Student: The target is the bacterial CRISPR-associated endoribonuclease Cas2, with this sequence: MDKYTRHFLVIYDIREPRRLRHIAKIMESCGRRVQKSVFEVEAPVYIINQMKSRIRDVLEEEDFVAIFKICERDWQKQVKFGPAEFMKEFEDRPFLIL

The starting minibinder is: SAAEQARVWRLLADILEALYEALRARGDDPLLRRMIRVFHRIITEMFDEDNPEQRRRLARLERQYREVMQ

Structure prediction before any mutation:
């Protein structure tokens, strides 16, 4: 089960330059940069959990990190939000704010 | 790569539109507003002004932003 990979898009907004560099280093070790502050991550669950823990250790109240789960059936598929679909996905959340 | 960045730009644009819909449905929600500001900034930073599709979509996203964030 640890070999089951998950696909995520990670976006962050870090207000302090030293913390920004630290978060960027964490993301570079876990995923692939697409743009400044935007990463794609394809990894087993335990790696994702380690990544989240490392990020939480750096974050301050003013910082923002969002992690979006991409559909397991197709890496390119997106989770779309709408009133009804948004509420359903809250129970099986397509994203996590750290 | 340019193609990869364009693909991600479209994904982020789709997410931003979904966030607009969520804010409209739930009303004033500080977390949704924060997420909208972050995604809007990133989409603007990644914007390729030489891409006509992105230009048209960004114009729509900017209009929607003004409508929901005011």
């Amino acid at each position: 089960m640890d070999k089951y990979t998950r696909h995520f898009l990670v976006i962050y907004d870090i207000r302090e330059p030293r913390r920004l560099r630290h978060i960027a280093k964490i993301m570079e070790s876990c995923g692939r940069r697409v743009q400044k502050s935007v990463f794609e991550v394809e990894a087993p669950v335990y790696i994702i959990n380690q990544m989240k823990s490392r990020i939480r250790d750096v974050l301050e109240e003013e910082d923002f990190v969002a992690i979006f789960k991409i559909c397991e059936r197709d890496w390119q598929k997106q989770v779309k939000f709408g009133p009804a679909e948004f509420m359903k996905e809250f129970e099986d959340r397509p994203f996590l704010i750290l | 790569s340019a193609a990869e960045q364009a693909r991600v730009w479209r994904l982020l644009a789709d997410i931003l539109e979904a966030l607009y819909e969520a804010l409209r449905a739930r009303g004033d929600d500080p977390l949704l507003r924060r997420m909208i500001r972050v995604f809007h900034r990133i989409i603007t930073e990644m914007f390729d002004e030489d891409n006509p599709e992105q230009r048209r979509r960004l114009a729509r996203l900017e209009r929607q932003y003004r409508e929901v964030m005011q």

All structures and binding effects here are computed, not measured, and may be mistaken.

What does R41K do? The binder's Arg41, on helix 2, forms a salt bridge with the target's Asp13.

Tutor: It is predicted to be neutral, so the baseline stays. Lysine keeps the salt bridge, suggesting that either positive side chain can serve. Elsewhere, binder Ile15 gains contact with target Trp75.

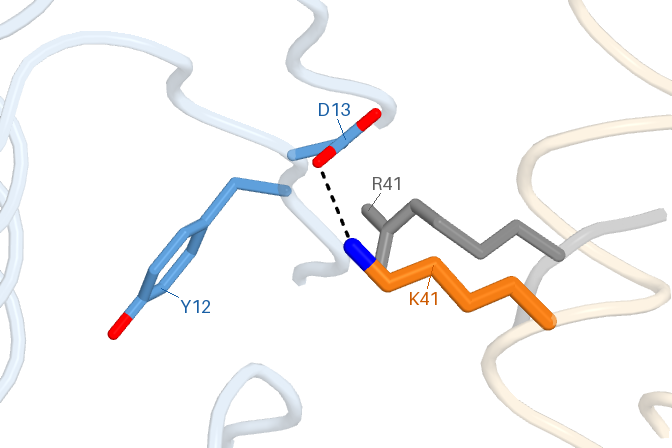
R41K near target Tyr12 and Asp13, with the old side chain gray, the new one orange and target residues blue. In every panel, a dashed line is a polar contact in that particular model; the text goes by what most predictions agree on, which may be fewer bonds.

Student: What about D14T/R34D? Asp14, on helix 1, rests against target Lys80. Arg34, on helix 2, lies against target Phe64 and hydrogen-bonds to the backbone of Glu62 and Asp63, close to the like-charged Arg15.

Tutor: Predicted affinity falls sharply, and no reliable pose emerges. Aspartate probably cannot replace arginine's backbone bonds and may be repelled by the acidic loop, but the Asp14 edit could also be responsible.

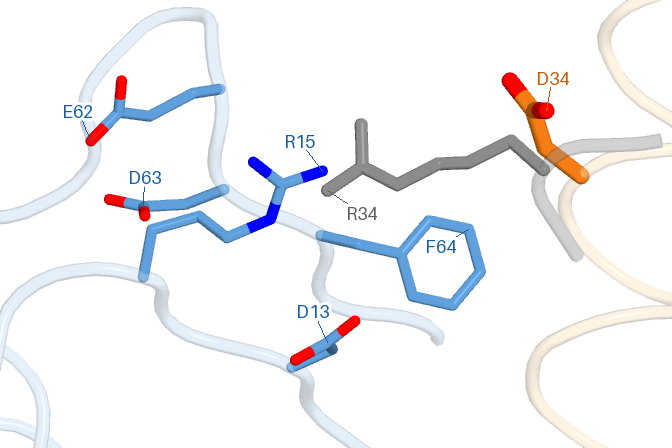
R34D beside target Asp13, Arg15, Glu62, Asp63 and Phe64.

Student: And I42F? Ile42, on helix 2, sits against the target's Ile11 and Val38.

Tutor: This mutant ranks far lower, with its placement on the target uncertain. An aromatic ring is probably too bulky for the space beside those strand residues.

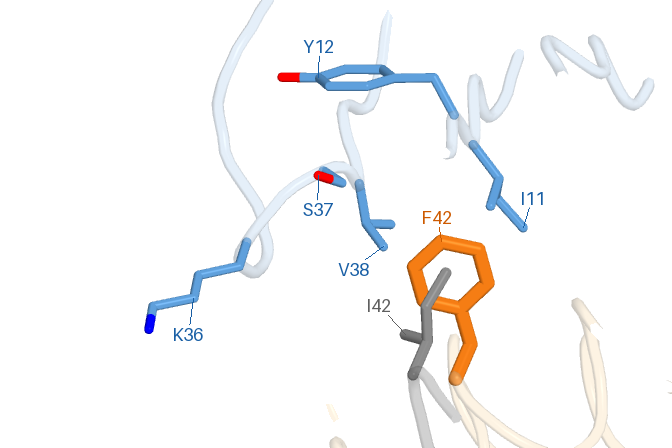
I42F among target Ile11, Tyr12, Lys36, Ser37 and Val38.

Student: How does L11I fare? The binder's Leu11, on helix 1, has no consistent contact with the target.

Tutor: It comes out ahead in the prediction and becomes the baseline. The new isoleucine meets target Trp75, as does binder Ile15. Branching nearer the backbone may present a better hydrophobic surface to the tryptophan ring.

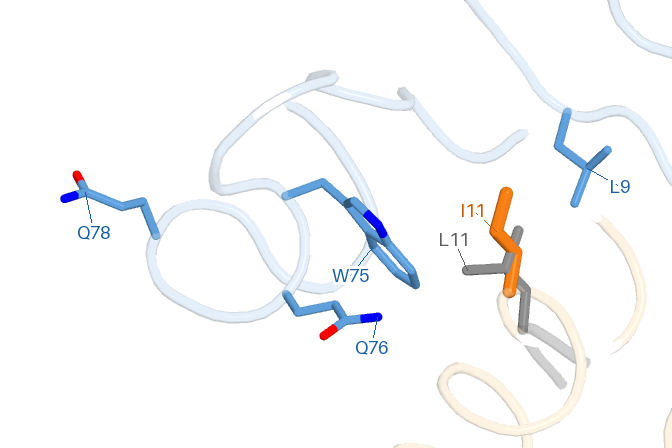
L11I with target Leu9, Trp75, Gln76 and Gln78.

Student: What happens with M35L? Met35, on helix 2, touches target Phe64 and Ile97.

Tutor: It is predicted to bind more weakly and is dropped. Leucine keeps Phe64 but loses Ile97. Its forked shape may fit this patch less comfortably than flexible methionine.

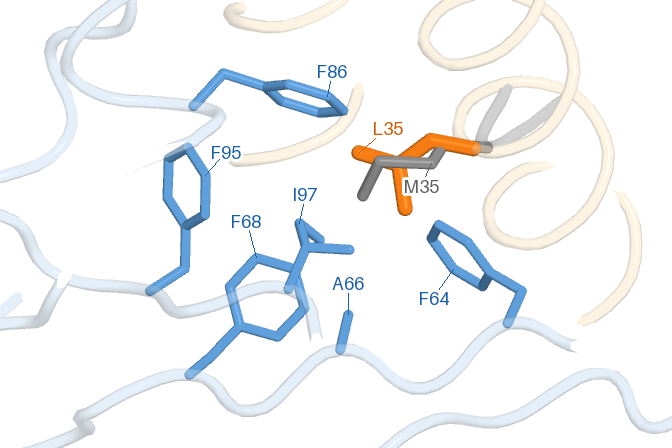
M35L facing target Phe64, Ala66, Phe68, Phe86, Phe95 and Ile97.

Student: And M46K? Met46, on helix 2, lies against target Gln35.

Tutor: The prediction puts it far behind, without a dependable binding arrangement. Lysine is similarly long, but its charged tip may be costly to shield from water where neutral methionine sits easily.

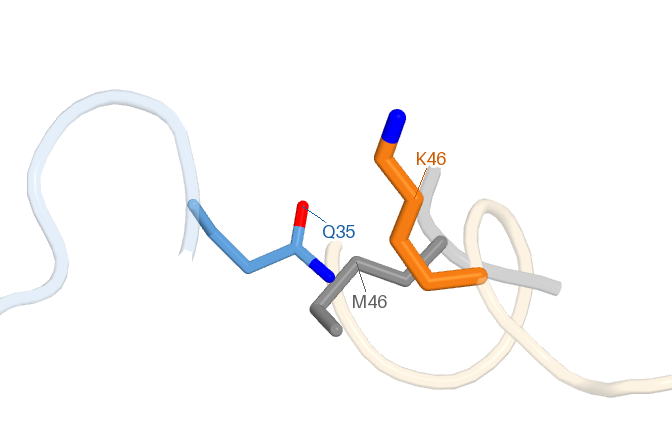
M46K next to target Gln35.

Student: What of A22E? Ala22, on helix 1, makes no lasting contact with the target.

Tutor: Predicted affinity is about unchanged, and the baseline stands. Glutamate finds no steady partner either, so it probably faces solvent. Binder Ile15 loses its contact with target Trp75, at no evident cost.

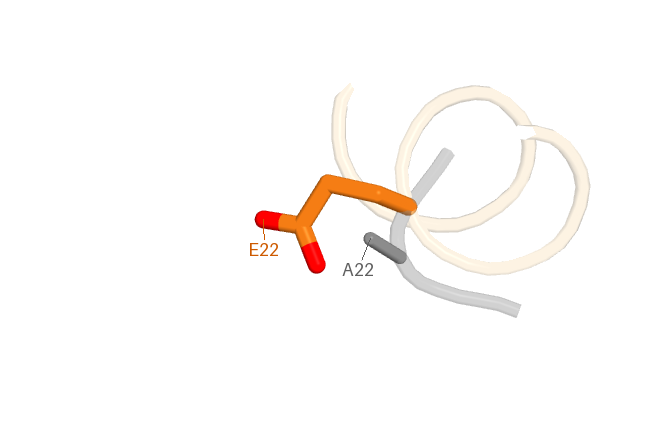
A22E, with no target residue near enough to be drawn.

Student: How about E4Y? Glu4, on helix 1, forms a salt bridge with target Arg32 but also sits near the like-charged Glu40.

Tutor: It is predicted to be strongly deleterious, and the complex has no trustworthy pose. The lost salt bridge could matter, or the large ring could crowd the site; this mutant cannot distinguish the two.

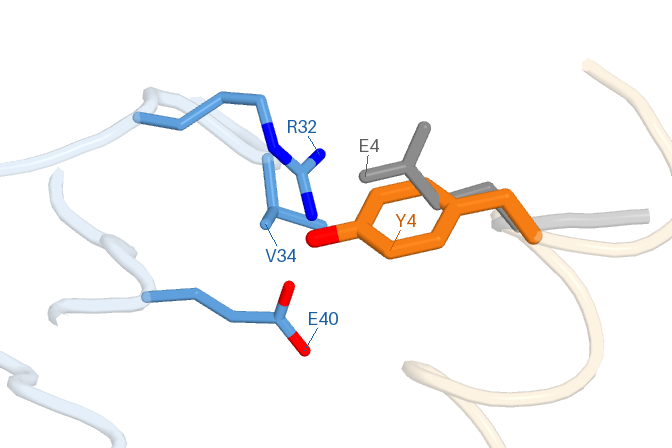
E4Y laid onto the baseline's pose, near target Arg32, Val34 and Glu40.

Student: What does M35A do to the position where methionine touches target Phe64 and Ile97?

Tutor: It ranks about level, so the baseline keeps Met35. Alanine retains Phe64, and binder Phe39 now touches that ring too. Since alanine and leucine both lose Ile97, that loss alone cannot explain leucine's result. Perhaps alanine lets a neighbor fill in where leucine gets in the way.

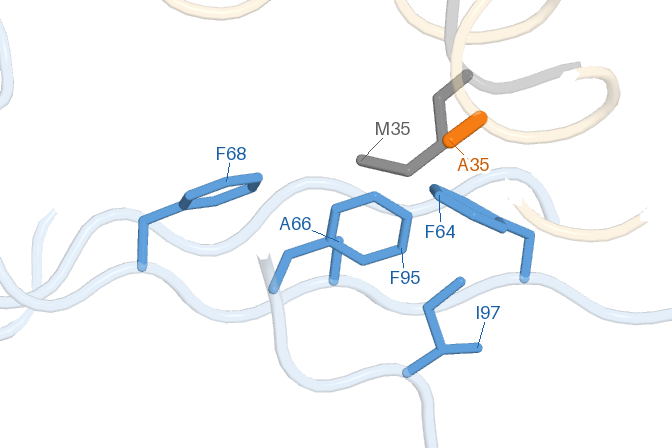
M35A facing target Phe64, Ala66, Phe68, Phe95 and Ile97.

Student: And V8M/R34K? Val8, on helix 1, touches target Val34. In this baseline, binder Arg34 has a salt bridge to target Asp13, a hydrogen bond to the Glu62 backbone and contact with Phe64, with Arg15 still nearby.

Tutor: The pair comes out far behind in the prediction, which cannot place it with confidence. Methionine may overfill valine's spot, or lysine may lack the broad hydrogen-bonding head of arginine. Neither edit is tested alone.

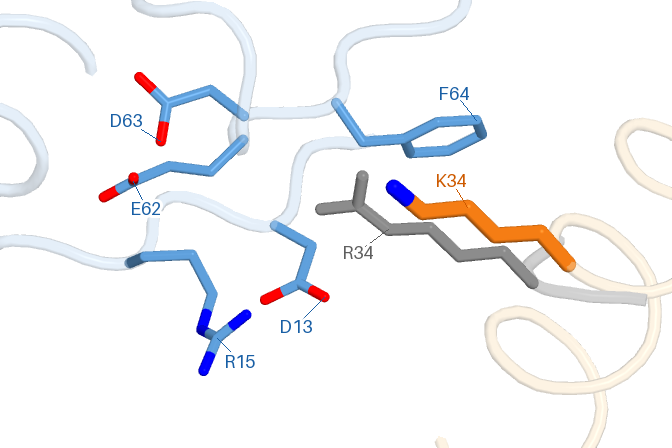
R34K beside target Asp13, Arg15, Glu62, Asp63 and Phe64.

Student: What about I15V/I42F? Ile15, on helix 1, nestles against target Phe68, Trp75 and Phe81, while Ile42 touches target Val38.

Tutor: Predicted affinity falls steeply, and the pose is unresolved. I42F does much the same by itself in the starting design, so the ring may be explanation enough. We learn little about valine.

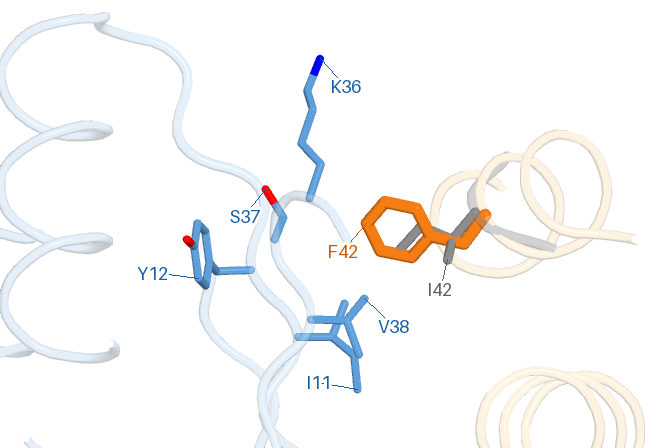
I42F laid onto the baseline's pose, among target Ile11, Tyr12, Lys36, Ser37 and Val38.

Student: Then how does I15V/R26E fare? Ile15 has those same aromatic partners, and Arg26, also on helix 1, has no stable target contact.

Tutor: It ranks lower and is not kept. Val15 holds on to target Phe68 but loses Trp75 and Phe81, and binder Ile11 also loses Trp75. Glu26 gains no steady partner. A shorter side chain plausibly underfills the aromatic patch, though the charge reversal may contribute.

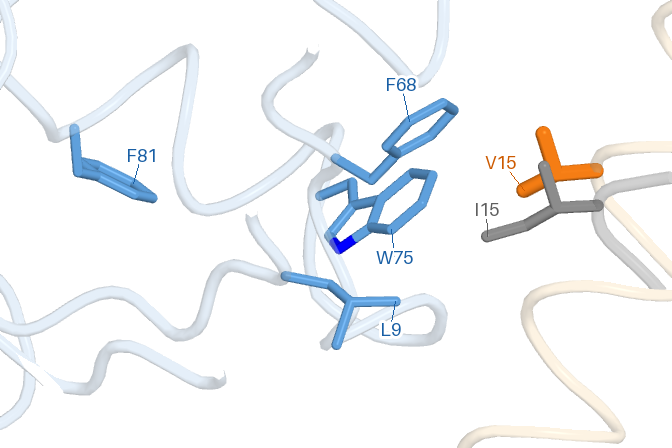
I15V with target Leu9, Phe68, Trp75 and Phe81.

Student: What does E4T do? Glu4 still pairs with target Arg32 and lies near Glu40.

Tutor: It is predicted to bind more tightly and joins L11I in the baseline. Threonine gives up the salt bridge and only grazes Glu40, so relief from charge repulsion may outweigh the loss. Tyrosine removes the same charge, which points to its bulk as the likelier problem in E4Y.

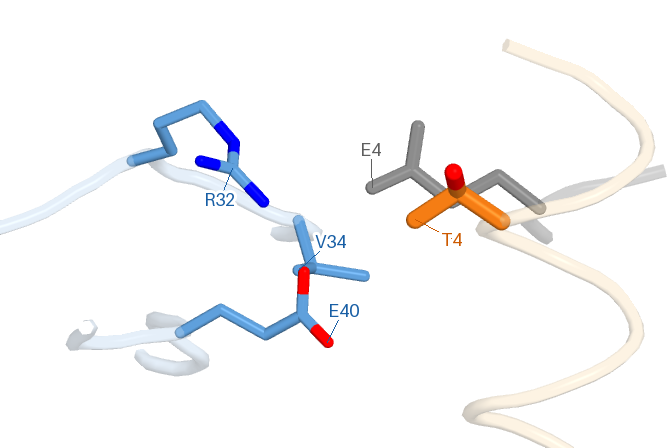
E4T near target Arg32, Val34 and Glu40.

Student: And I15L/R34E? Ile15 now touches target Phe68 and Trp75, and binder Arg34 keeps its ties to target Asp13, Glu62 and Phe64, near Arg15.

Tutor: This mutant ranks far lower, and no convincing docked structure appears. Glutamate would bring negative charge toward Asp13 and Glu62, while leucine changes the shape offered to the aromatic rings. Every mutant replacing Arg34 falls far behind, but each carries another edit, so arginine's importance remains an inference.

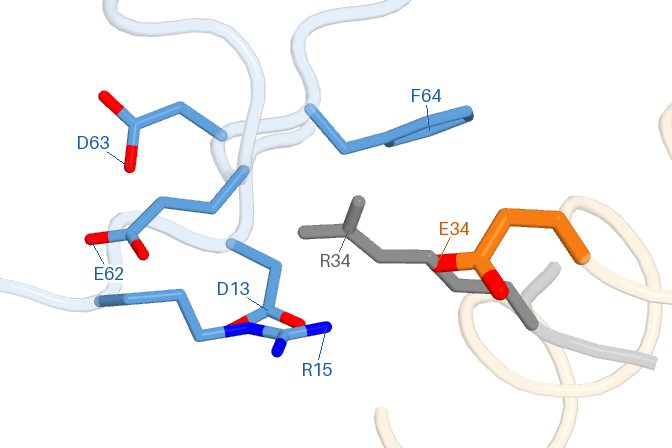
R34E beside target Asp13, Arg15, Glu62, Asp63 and Phe64.

Student: What happens with A18Q/F39V? Ala18, on helix 1, touches target Phe81. Phe39, on helix 2, lies against the target's Ile11, Phe64 and Phe68.

Tutor: Predicted affinity rises, and both edits enter the baseline. Gln18 keeps the Phe81 contact, while Val39 just brushes target Ile11. Binder Ile11 gains target Ile70, Leu31 gains target Ile97, and Met35 gains target Phe95. Meanwhile, binder Leu12 loses target Ile11, and Arg34 loses its salt bridge to Asp13. Removing the ring may let the helices settle differently, or glutamine may cover Phe81 better; the credit cannot be divided.

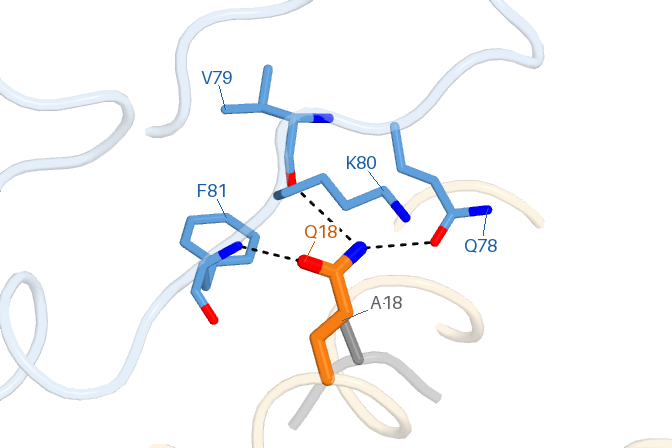
A18Q alongside target Gln78, Val79, Lys80 and Phe81.

Student: How about I11F/L31P? Binder Ile11 touches target Ile70 and Trp75, and Leu31, on helix 2, touches target Ile97.

Tutor: The pair is predicted to be severely deleterious, leaving no credible pose. Phenylalanine may crowd the space beside Trp75, and proline may distort the helix while removing leucine's hydrophobic reach. Either could suffice.

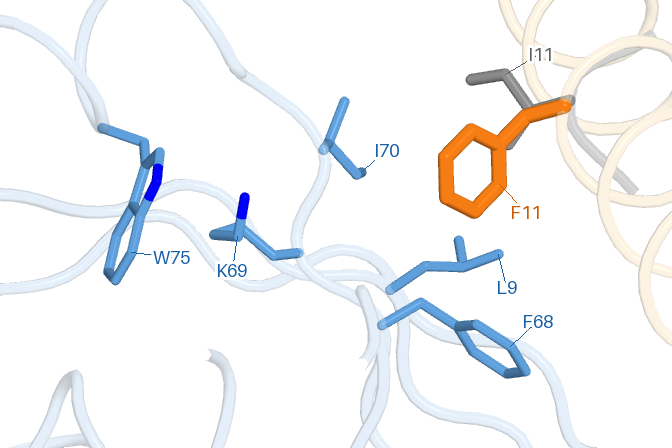
I11F with target Leu9, Phe68, Lys69, Ile70 and Trp75.

Student: Which design is best overall?

Tutor: The one carrying E4T/L11I/A18Q/F39V. It ranks far higher than the start and has a confidently predicted interface. Its sequence is: SAATQARVWRILADILEQLYEALRARGDDPLLRRMIRVVHRIITEMFDEDNPEQRRRLARLERQYREVMQ

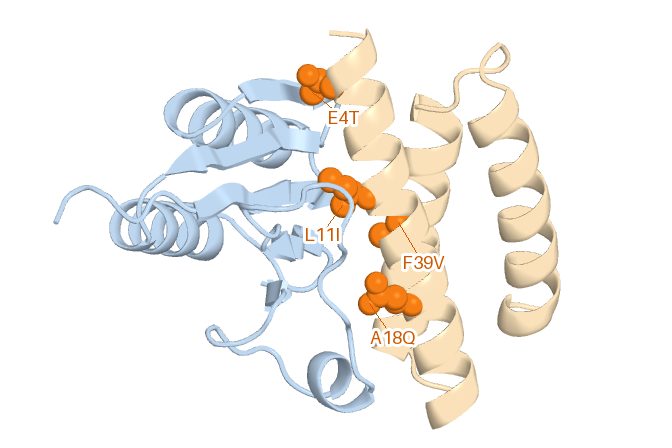
The final complex, with the target pale blue, the binder pale orange and side chains that differ from the start as orange spheres.

Student: What does this target want from a binder?

Tutor: The predictions favor hydrophobic side chains of moderate size against its strands and aromatic residues. On helix 1 of the final design, Val8 meets target Leu9 and Val34, Ile11 meets Ile70 and Trp75, and Ile15 meets Phe68 and Phe81. On helix 2, Ile42 meets the target's Ile11 and Val38, Met46 meets Gln35, and Met35 reaches Phe64, Phe68, Phe95 and Ile97, although alanine is tolerated there in an earlier baseline.

Around these, the predictions favor small, neutral threonine at binder position 4, a positive side chain at 41 for target Asp13, and probably arginine at 34 for the Glu62 backbone. Gln18 and Val39 are favored as a pair. Binder Arg7 pairs with target Glu40, and Gln5 hydrogen-bonds to target Gln35 and the Val34 backbone, though neither is tested by an edit. Arg26 ends up against target Pro83 and Phe86, so it should not be assumed free to vary.

The predictions argue against aromatic rings at binder positions 4 and 42, leucine at 35 and lysine at 46. Less certainly, because the edits come in pairs, they disfavor acidic residues at 34, valine at 15, phenylalanine at 11 and proline at 31.